# Reading an antibody interface on a bacterial lipocalin

The target is a lipocalin family protein from Flavobacteriaceae.

Target sequence (residues unprefixed): MKKLILLLTAVTLTFTSCSSDDDNPPIQEVEEDAFVGVWSLSKALLNDNELPIDDCDVQSNFTIKSNGTFVESSYTTTAAGTCESDFADAGTWENLGNNTYKLKYDADEDGDTYQEDVAVNTESFSIFYDDPYIYVFTKN

Starting antibody Fv (heavy chain H: and light chain L:, each numbered sequentially): VH: EVQLQQSGAELVKPGASVKLSCKASGYTFTDYSMHWVKQRPGRGLEWIGRINPKKGSKKYNLKFKSKATLTVDKPSSTAYMQLSSLTSEDSAVYYCARENKELLPAFAYWGQGTTLTVSS VL: QAVVTQESALTTSPGETVTLTCRSSTGAGSGDHFANWVQEKPRHLFTGLIGGASNRLPGVPARFSGSLIGNKAALTITGAQTEDEAIYFCALPAPNRHVFGGGTKLTVL

The two are predicted to dock like this:
Amino acid sequence: MKKLILLLTAVTLTFTSCSSDDDNPPIQEVEEDAFVGVWSLSKALLNDNELPIDDCDVQSNFTIKSNGTFVESSYTTTAAGTCESDFADAGTWENLGNNTYKLKYDADEDGDTYQEDVAVNTESFSIFYDDPYIYVFTKN
Amino acid sequence: EVQLQQSGAELVKPGASVKLSCKASGYTFTDYSMHWVKQRPGRGLEWIGRINPKKGSKKYNLKFKSKATLTVDKPSSTAYMQLSSLTSEDSAVYYCARENKELLPAFAYWGQGTTLTVSS
Amino acid sequence: QAVVTQESALTTSPGETVTLTCRSSTGAGSGDHFANWVQEKPRHLFTGLIGGASNRLPGVPARFSGSLIGNKAALTITGAQTEDEAIYFCALPAPNRHVFGGGTKLTVL
């Protein structure tokens, strides 16, 4: 519903920071959402069983930006043994509260959209859109 | 009984596009991802990609990322693969295969294959 | 897992036990824990046999078993039958991809 940035306007800003309080200006904290950052693939599961991952797989990441957008970047080892970009997808995110976030992907070439709500622990979140494959990302 | 019925053989010219179909029956179509596989004579099998019909997620082998497009039509329980900018390297038999996620395999049930010939 | 390697051909006789192997090119394949085994018979007849390295799929005869031997996935046919003459492929899963081996042609004479 509301972004963390919007909460700052409700708490502190022009009204509660009134110039009428001459020795105690309100402390305005622009708190970056804990979701913002780079989250790297740390585990992949098939039906609750860990798949092997290599040094190229762990370069795959979500980059969660403070402007409310994200990029998902995937990397894979080619048949030649090189690590190459597999895909990059983008979208927007929203803090839903209770450590839950919405990831809303941009429409694909067919106009299809997808979204998923993710529960974020302080260190990780899981992506389920490719069920039964589950991908776990950990903050860098 | 799980059955995957694929569309018939195709003869096409280089540079064209083709859309292959795979009609599923005997199970709830949206509960299992559909995989696509390429077979050239003497070359074994190559995994092309998969599509999750419920969520619409698609995963591709990087080699096929710009070649193949996977879609589904839920009402008809049909998966599609479009192949674009065809060359002689695309001449092959193409299969759809359904996963069996309960037993951790991706290739439990197979269609009969569609032969594609790209010839000038 | 860049390349998956299988024997190109093996020959056995009815009643014998034969083992086919499957290994990633890195040689240290924990992906072998999830090997899929598929049988191809003439006229493009494909049948899934084994998933998750050892799980026999419905309808697959008990003589087929999957296992791990060292750093390889293995398909063992205990008491091979003439109808087991086929090409056997393995596939190893990885994040966002599956890699097939080149296939093993099994001849039963």
């Amino acid at each position: 519903m509301k972004k963390l940035i919007l909460l700052l306007t409700a708490v502190t800003l022009t009204f509660t920071s009134c110039s009428s309080d001459d020795d105690n200006p309100p402390i305005q904290e622009v708190e970056e959402d804990a979701f913002v950052g780079v989250w790297s693939l740390s585990k992949a599961l098939l039906n609750d069983n860990e798949l092997p991952i290599d040094d190229c797989d762990v370069q795959s990441n979500f980059t969660i930006k403070s402007n409310g957008t994200f990029v998902e970047s995937s990397y894979t080892t080619t048949a030649a043994g090189t690590c190459e970009s597999d895909f990059a997808d983008a979208g927007t995110w929203e803090n839903l509260g209770n450590n839950t976030y919405k990831l809303k992907y941009d429409a694909d070439e067919d106009g299809d959209t997808y979204q998923e709500d993710v529960a974020v622990n302080t260190e990780s979140f899981s992506i389920f859109y490719d069920d039964p494959y589950i991908y776990v990302f950990t903050k860098n | 009984e799980v059955q995957l019925q694929q569309s018939g053989a195709e003869l096409v010219k280089p540079g064209a596009s083709v859309k292959l179909s795979c009609k599923a029956s005997g199970y709830t179509f949206t509960d299992y991802s559909m995989h696509w596989v390429k077979q050239r004579p003497g070359r074994g099998l190559e995994w092309i990609g998969r599509i999750n019909p419920k969520k619409g997620s698609k995963k591709y082998n990087l080699k096929f990322k710009s070649k193949a497009t996977l879609t589904v039509d839920k009402p008809s329980s049909t998966a599609y693969m479009q192949l674009s900018s065809l060359t002689s390297e695309d001449s092959a038999v193409y299969y759809c295969a359904r996963e069996n996620k309960e037993l951790l395999p991706a290739f439990a049930y197979w269609g009969q294959g569609t032969t594609l010939t790209v010839s000038s | 897992q860049a390349v998956v390697t299988q024997e190109s051909a093996l020959t056995t006789s009815p009643g014998e036990t034969v083992t086919l192997t499957c290994r990633s090119s890195t040689g240290a394949g924990s992906g072998d824990h999830f090997a899929n085994w598929v049988q191809e018979k003439p006229r493009h007849l494909f049948t899934g046999l084994i998933g998750g390295a050892s799980n026999r799929l419905p309808g697959v005869p008990a003589r087929f078993s999957g296992s791990l031997i060292g750093n390889k996935a293995a398909l063992t046919i205990t008491g091979a039958q003439t109808e087991d003459e086929a090409i056997y492929f393995c596939a190893l899963p990885a994040p966002n991809r599956h890699v097939f081996g080149g296939g093993t042609k099994l001849t039963v004479l």

All structures and binding effects here are computed predictions, not laboratory measurements.

## Step 1: L:F34G, L:A94L, L:N96F and L:H98W

L:Phe34 lies along the target's Asn49 to Pro52 stretch, and L:Ala94 grazes Leu51. L:Asn96 hydrogen-bonds to Tyr135, and L:His98 to Tyr133. What happens when the first loses its ring and the others grow more hydrophobic?

Result: Predicted affinity rises, and this design becomes the incumbent, the base for further replacements. L:Phe96 rests against Tyr129 and Tyr135, bonding to the latter through its backbone. L:Trp98 keeps the Tyr133 bond and adds Leu46, L:Leu94 meets Pro52, and L:Gly34 makes no lasting contact. Better cover of hydrophobic surface probably explains the shared gain.

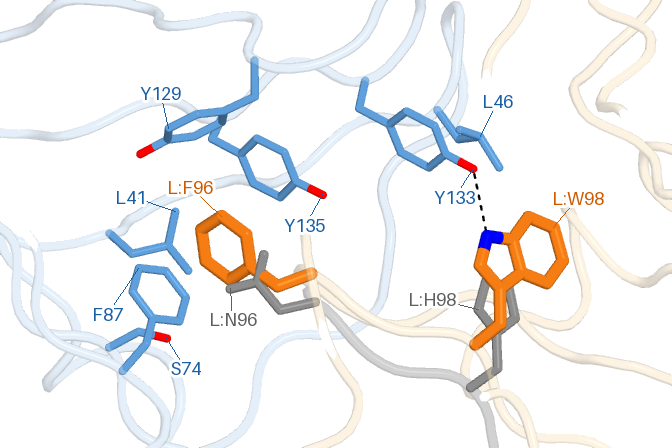
L:N96F and L:H98W near Leu46, Tyr129, Tyr133 and Tyr135, with old side chains gray, new ones orange and target residues blue. Only one of the repeated predictions is pictured each time, with dashes for its possible hydrogen bonds; the discussion ignores those that don't recur across predictions.

## Step 2: H:E99D and L:F96I

H:Glu99 hydrogen-bonds to Tyr133, while L:Phe96 touches Tyr129 and Tyr135. Can a shorter acid and a branched hydrocarbon do the same work?

Result: Predicted affinity falls sharply, so the incumbent stays. H:Asp99 loses Tyr133 and only brushes Pro132, and L:Ile96 keeps Tyr135 alone, without the backbone bond. Similar chemistry with shorter reach seems insufficient.

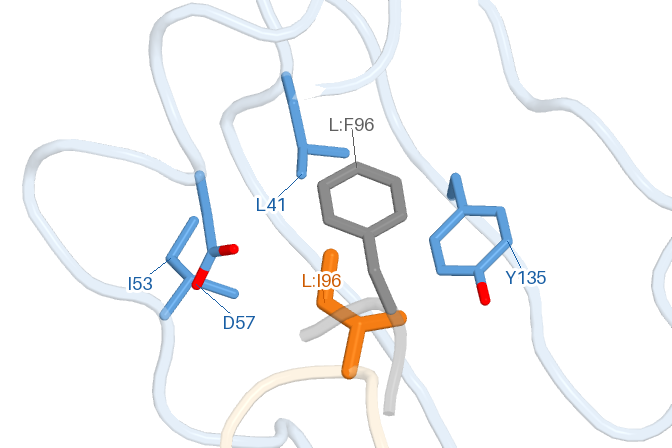
L:F96I near Leu41, Ile53, Asp57 and Tyr135, with the old binder overlaid on the new pose.

## Step 3: H:G56N and H:E102D

H:Gly56 just reaches Tyr114, and H:Glu102 has no stable partner on the target. What comes of adding an amide at one and shortening the other?

Result: The pair raises predicted affinity and is carried forward. H:Asn56 settles against Asp112, a plausible neighbour for a polar amide, while H:Asp102 still lacks a steady contact. That suggests the asparagine matters, but the replacements are not tested separately.

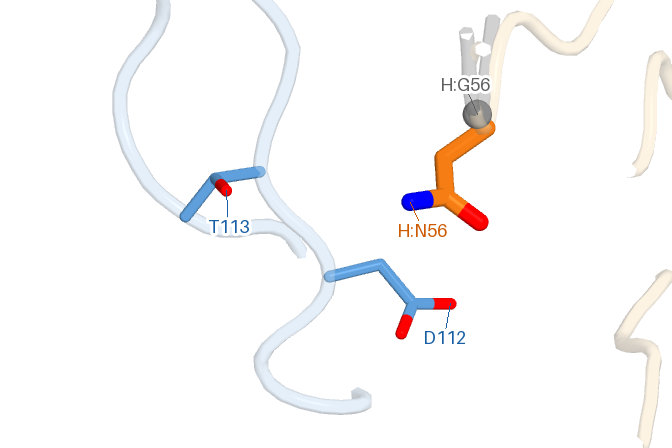
H:G56N beside Asp112 and Thr113.

## Step 4: H:K55I and H:E99Y

H:Lys55 leans on Tyr114. H:Glu99 bonds to Tyr133 but sits near the like charge of Asp130. How does the design fare with both positions uncharged?

Result: Predicted affinity falls, and neither replacement is kept. H:Ile55 still touches Tyr114, and H:Tyr99 contacts Leu46 and Pro132 and hydrogen-bonds to Asn47. Elsewhere, packing between H:Ser57 and Tyr129 and between H:Leu62 and Thr76 disappears. Those losses, or removing a positive charge facing an acidic target, may outweigh the gains.

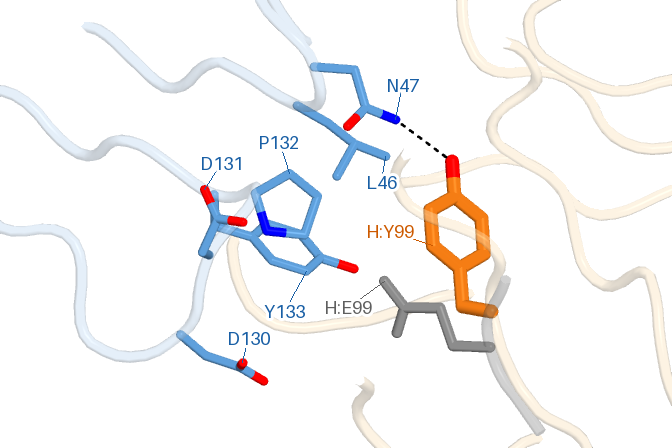
H:E99Y among Leu46, Asn47, Asp130, Pro132 and Tyr133.

## Step 5: L:P95Y and L:F96I

L:Pro95 sits against Ala44 and Asp57, and L:Phe96 now touches Phe87 as well as Tyr129 and Tyr135. What if the aromatic ring moves one position earlier in the loop?

Result: A large fall in predicted affinity leaves the incumbent in place. L:Tyr95 reaches Leu41, Ile53, Asp57 and Tyr135, but L:Ile96 gives up Phe87 and Tyr129, and the binder shifts. A ring next door apparently cannot substitute for one within the aromatic cluster.

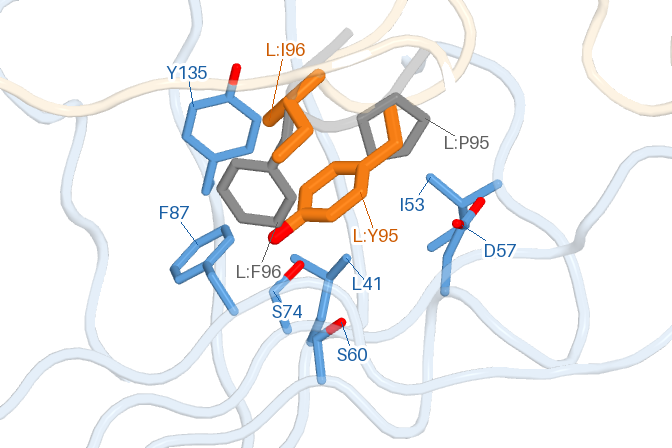
L:P95Y and L:F96I with Leu41, Ile53, Asp57, Phe87 and Tyr135.

## Step 6: H:P105N and L:W98Y

H:Pro105 contacts Leu46 and Pro132. L:Trp98 also covers Leu46 while bonding to Tyr133. Do an amide and a smaller ring suit this patch?

Result: Predicted affinity falls, and the pair is set aside. L:Tyr98 preserves the Tyr133 hydrogen bond, but neither new residue holds Leu46, and H:Asn105 finds no stable partner. Uncovering the leucine is a likely cost.

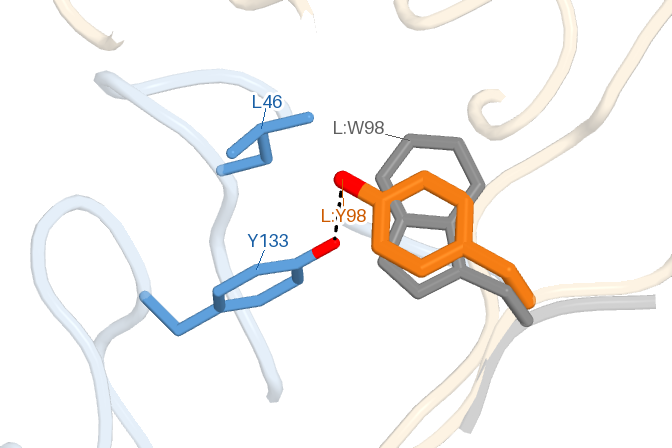
L:W98Y next to Leu46 and Tyr133.

## Step 7: H:N56G, H:P105N, L:P95Y and L:F96N

H:Asn56 touches Asp112, and H:Pro105 touches Leu46 and Pro132. L:Pro95 meets Ala44 and Asp57, while L:Phe96 occupies the aromatic cluster. What follows from changing them together?

Result: The incumbent stands, because predicted affinity falls steeply. L:Asn96 leaves the cluster to bond with Asp86, H:Asn105 disengages, and H:Gly56 loses Asp112. L:Tyr95 gains neighbours including Leu41 and Tyr135, but these probably cannot repay the lost packing.

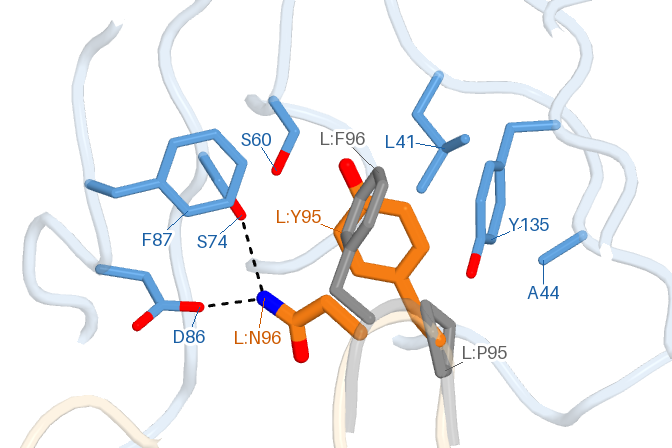
L:P95Y and L:F96N near Leu41, Ser60, Asp86, Phe87 and Tyr135.

## Step 8: H:N52Y, H:K58H, L:T26I and L:G34M

H:Asn52 hydrogen-bonds to Asp130, and H:Lys58 forms salt bridges with Asp108, Asp110 and Asp112. L:Thr26 skims Pro52, and L:Gly34 skims Leu46. Where does the balance land with rings and hydrophobic chains in their place?

Result: Predicted affinity is about unchanged, and the incumbent is retained. H:Tyr52 touches Asp130 without the bond, H:His58 loses the salt bridges, and L:Ile26 remains peripheral. L:Met34 adds packing against Leu46 and Asn49. Gains may offset losses, or these polar contacts may contribute little.

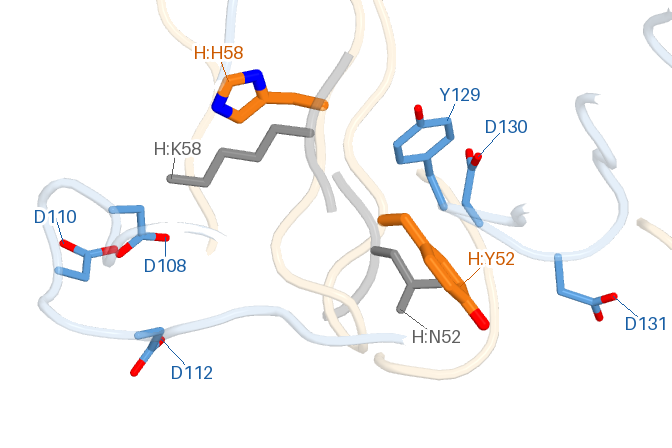
H:N52Y and H:K58H with Asp108, Asp110, Asp112 and Asp130.

## Step 9: H:R50V and L:P95A

H:Arg50 pairs with the charge of Asp130 and lies against Tyr133. L:Pro95 contacts Ala44 and Asp57. How do small nonpolar residues perform here?

Result: Predicted affinity falls a long way, and both are discarded. H:Val50 has no lasting hold on the target, L:Ala95 makes only glancing contacts, and H:Ser33 also loses its bond to Asp130. A weakened network around that aspartate could be responsible, as could a loop loosened by losing proline.

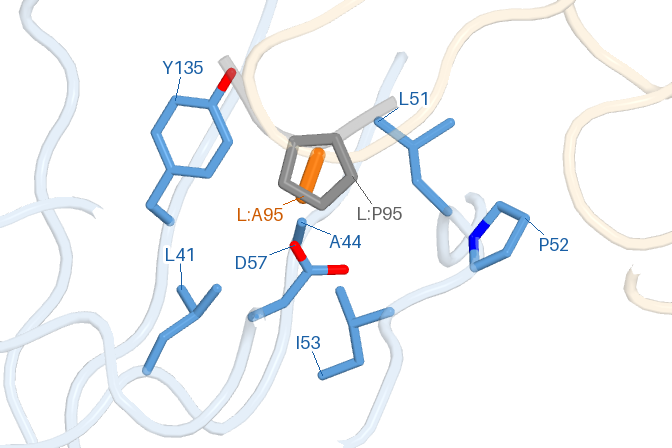
L:P95A near Ala44, Leu51, Pro52, Ile53 and Asp57.

## Step 10: H:E99V, H:P105Q, L:L94V and L:R97N

H:Glu99 bonds to Tyr133, H:Pro105 meets Leu46 and Pro132, and L:Leu94 rests on Pro52. L:Arg97 forms a salt bridge with Asp57 and a hydrogen bond with Thr76. What does reworking both CDR3 loops do?

Result: There is a large fall in predicted affinity, so nothing carries forward. The binder repositions, H:Val99 and L:Asn97 lose steady contact, and L:Val94 leaves Pro52. H:Gln105 bonds to the Asp131 backbone, seemingly too little compensation.

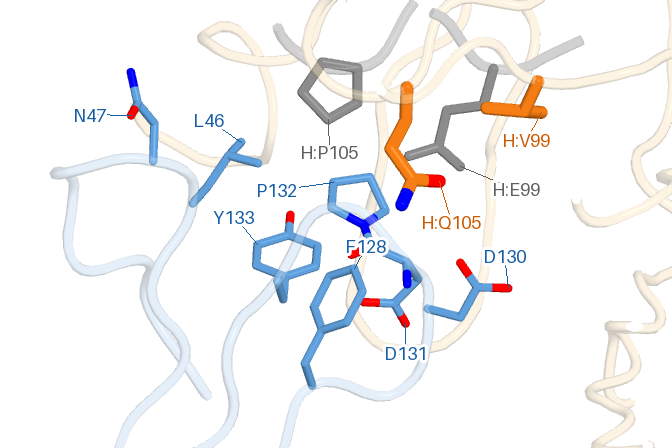
H:P105Q and H:E99V among Leu46, Asp131, Pro132 and Tyr133.

## Step 11: H:K55D and L:W98L

H:Lys55 lies on Tyr114, and L:Trp98 links Leu46 with Tyr133. What is the effect of reversing the charge and trading the indole ring for leucine?

Result: Predicted affinity falls heavily, and the incumbent remains. H:Asp55 keeps Tyr114, but L:Leu98 holds neither former partner and the binder moves. Leucine cannot donate the indole's hydrogen bond, and the acidic target may also repel the added aspartate.

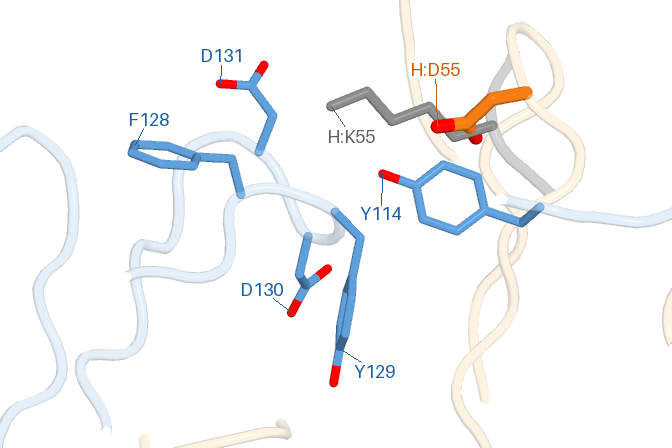
H:K55D near Tyr114, Tyr129, Asp130 and Asp131.

## Step 12: H:L104M and L:G34L

H:Leu104 contacts Asn47, while L:Gly34 hardly reaches Leu46. Does a more flexible chain at the first, with added bulk at the second, make a difference?

Result: Predicted affinity holds roughly level, and the pair is not adopted. L:Leu34 fits against Leu46, Asn49 and Leu51, while H:Met104 loosens from Asn47. As in step 8, filling L:34 accompanies a loss elsewhere, so the effects may cancel or both be small.

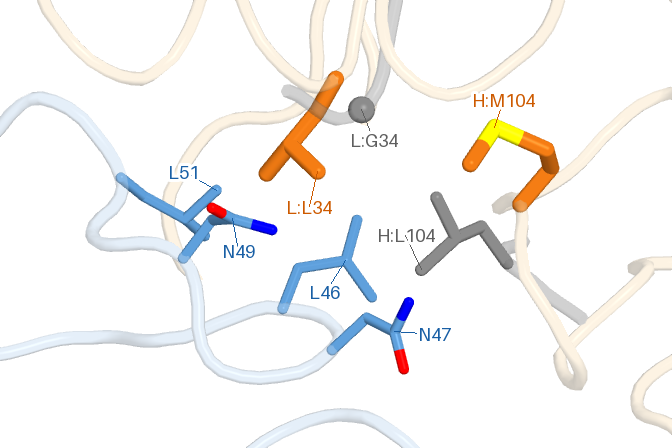
L:G34L and H:L104M with Leu46, Asn47, Asn49 and Leu51.

## Step 13: H:R50L and L:P93Y

H:Arg50 engages Asp130 and Tyr133, and L:Pro93 nestles against Leu46 and Leu51. Can leucine and tyrosine take over these places?

Result: With predicted affinity falling sharply, the incumbent is kept. H:Leu50 touches both old partners but cannot form a salt bridge. L:Tyr93 trades Leu46 for Tyr133 and a bond to Tyr135, and nearby heavy-chain contacts lapse. Together with step 9, this suggests the arginine's charge matters, though each step also removes a proline.

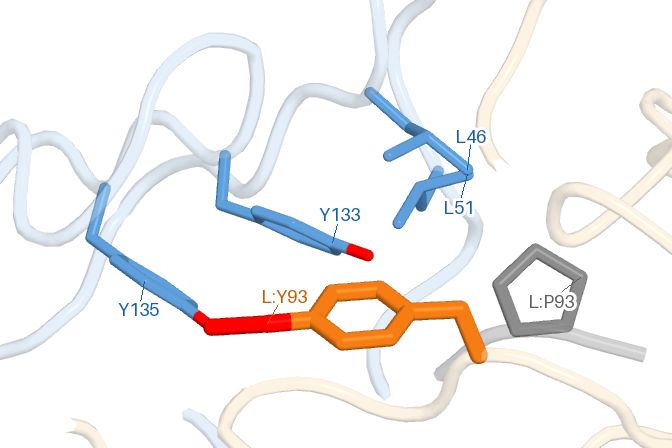
L:P93Y among Leu46, Leu51, Tyr133 and Tyr135.

## Step 14: H:K59H and H:E99F

H:Lys59 lies against Phe87 and Tyr129. H:Glu99 still bonds to Tyr133 close to the negative Asp130. What happens when rings replace both charged chains?

Result: Predicted affinity rises, making this the incumbent. H:His59 keeps the same aromatic neighbours, and H:Phe99 only grazes Pro132 and Tyr133, while H:Arg50 gains packing against Asp130. Relief of charge repulsion may help, yet tyrosine and valine also removed that charge in designs that fared worse. The contacts do not settle which replacement is responsible.

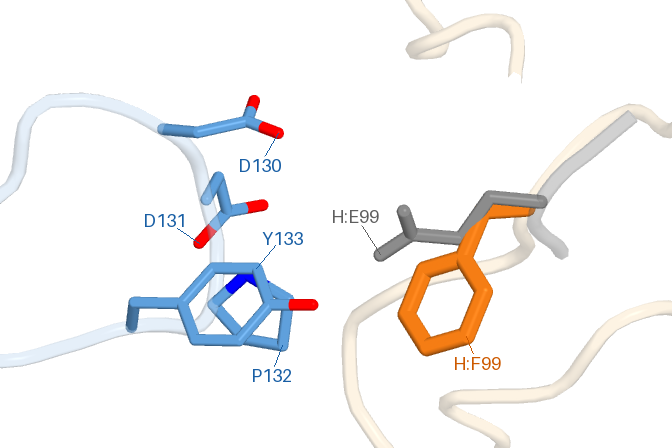
H:E99F beside Asp130, Asp131, Pro132 and Tyr133.

## Step 15: L:P95W and L:R97Q

In this incumbent, L:Pro95 touches Ile53 and L:Arg97 hydrogen-bonds to Thr76. How does the loop take a bulky indole and a neutral amide?

Result: Predicted affinity falls greatly, and the replacements are dropped. No reliable bound arrangement emerges, so contacts cannot explain the outcome.

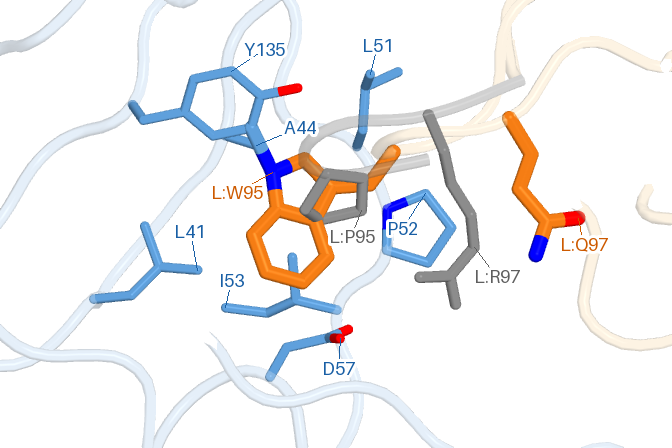
L:P95W and L:R97Q shown with Leu41, Ala44, Ile53, Asp57 and Tyr135.

## The best design and what the target wants

The step 14 design is the best overall, with predicted affinity far above the start. It carries H:G56N, H:K59H, H:E99F, H:E102D, L:F34G, L:A94L, L:N96F and L:H98W.

Its sequence: VH: EVQLQQSGAELVKPGASVKLSCKASGYTFTDYSMHWVKQRPGRGLEWIGRINPKKNSKHYNLKFKSKATLTVDKPSSTAYMQLSSLTSEDSAVYYCARFNKDLLPAFAYWGQGTTLTVSS VL: QAVVTQESALTTSPGETVTLTCRSSTGAGSGDHGANWVQEKPRHLFTGLIGGASNRLPGVPARFSGSLIGNKAALTITGAQTEDEAIYFCALPLPFRWVFGGGTKLTVL

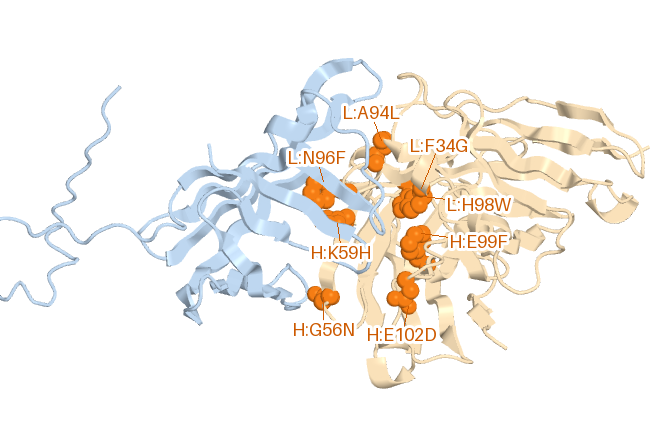
The whole final complex, with the target pale blue, the binder pale orange and side chains that differ from the start as orange spheres.

Every step combines replacements, so preferences at single positions are inferences. The predictions favor an aromatic light-chain CDR3: phenylalanine at L:96 against Phe87, Tyr129 and Tyr135, and tryptophan at L:98 to cover Leu46 while bonding to Tyr133. Around them, they favor compact prolines at L:93, L:95 and H:105, leucine at L:94 against Pro52, and arginine at L:97 reaching Thr76.

On the heavy chain, they favor arginine at H:50 opposite Asp130, a small polar side chain at H:56 beside Asp112, and histidine at H:59 together with phenylalanine at H:99. L:26, L:34, H:52, H:58 and H:104 appear more tolerant.

The predictions argue against shrinking the rings at L:96 and L:98, replacing those prolines, or removing the positive charges at H:50, H:55 and L:97. New contacts alone are a poor guide, since several designs gain them while predicted affinity falls.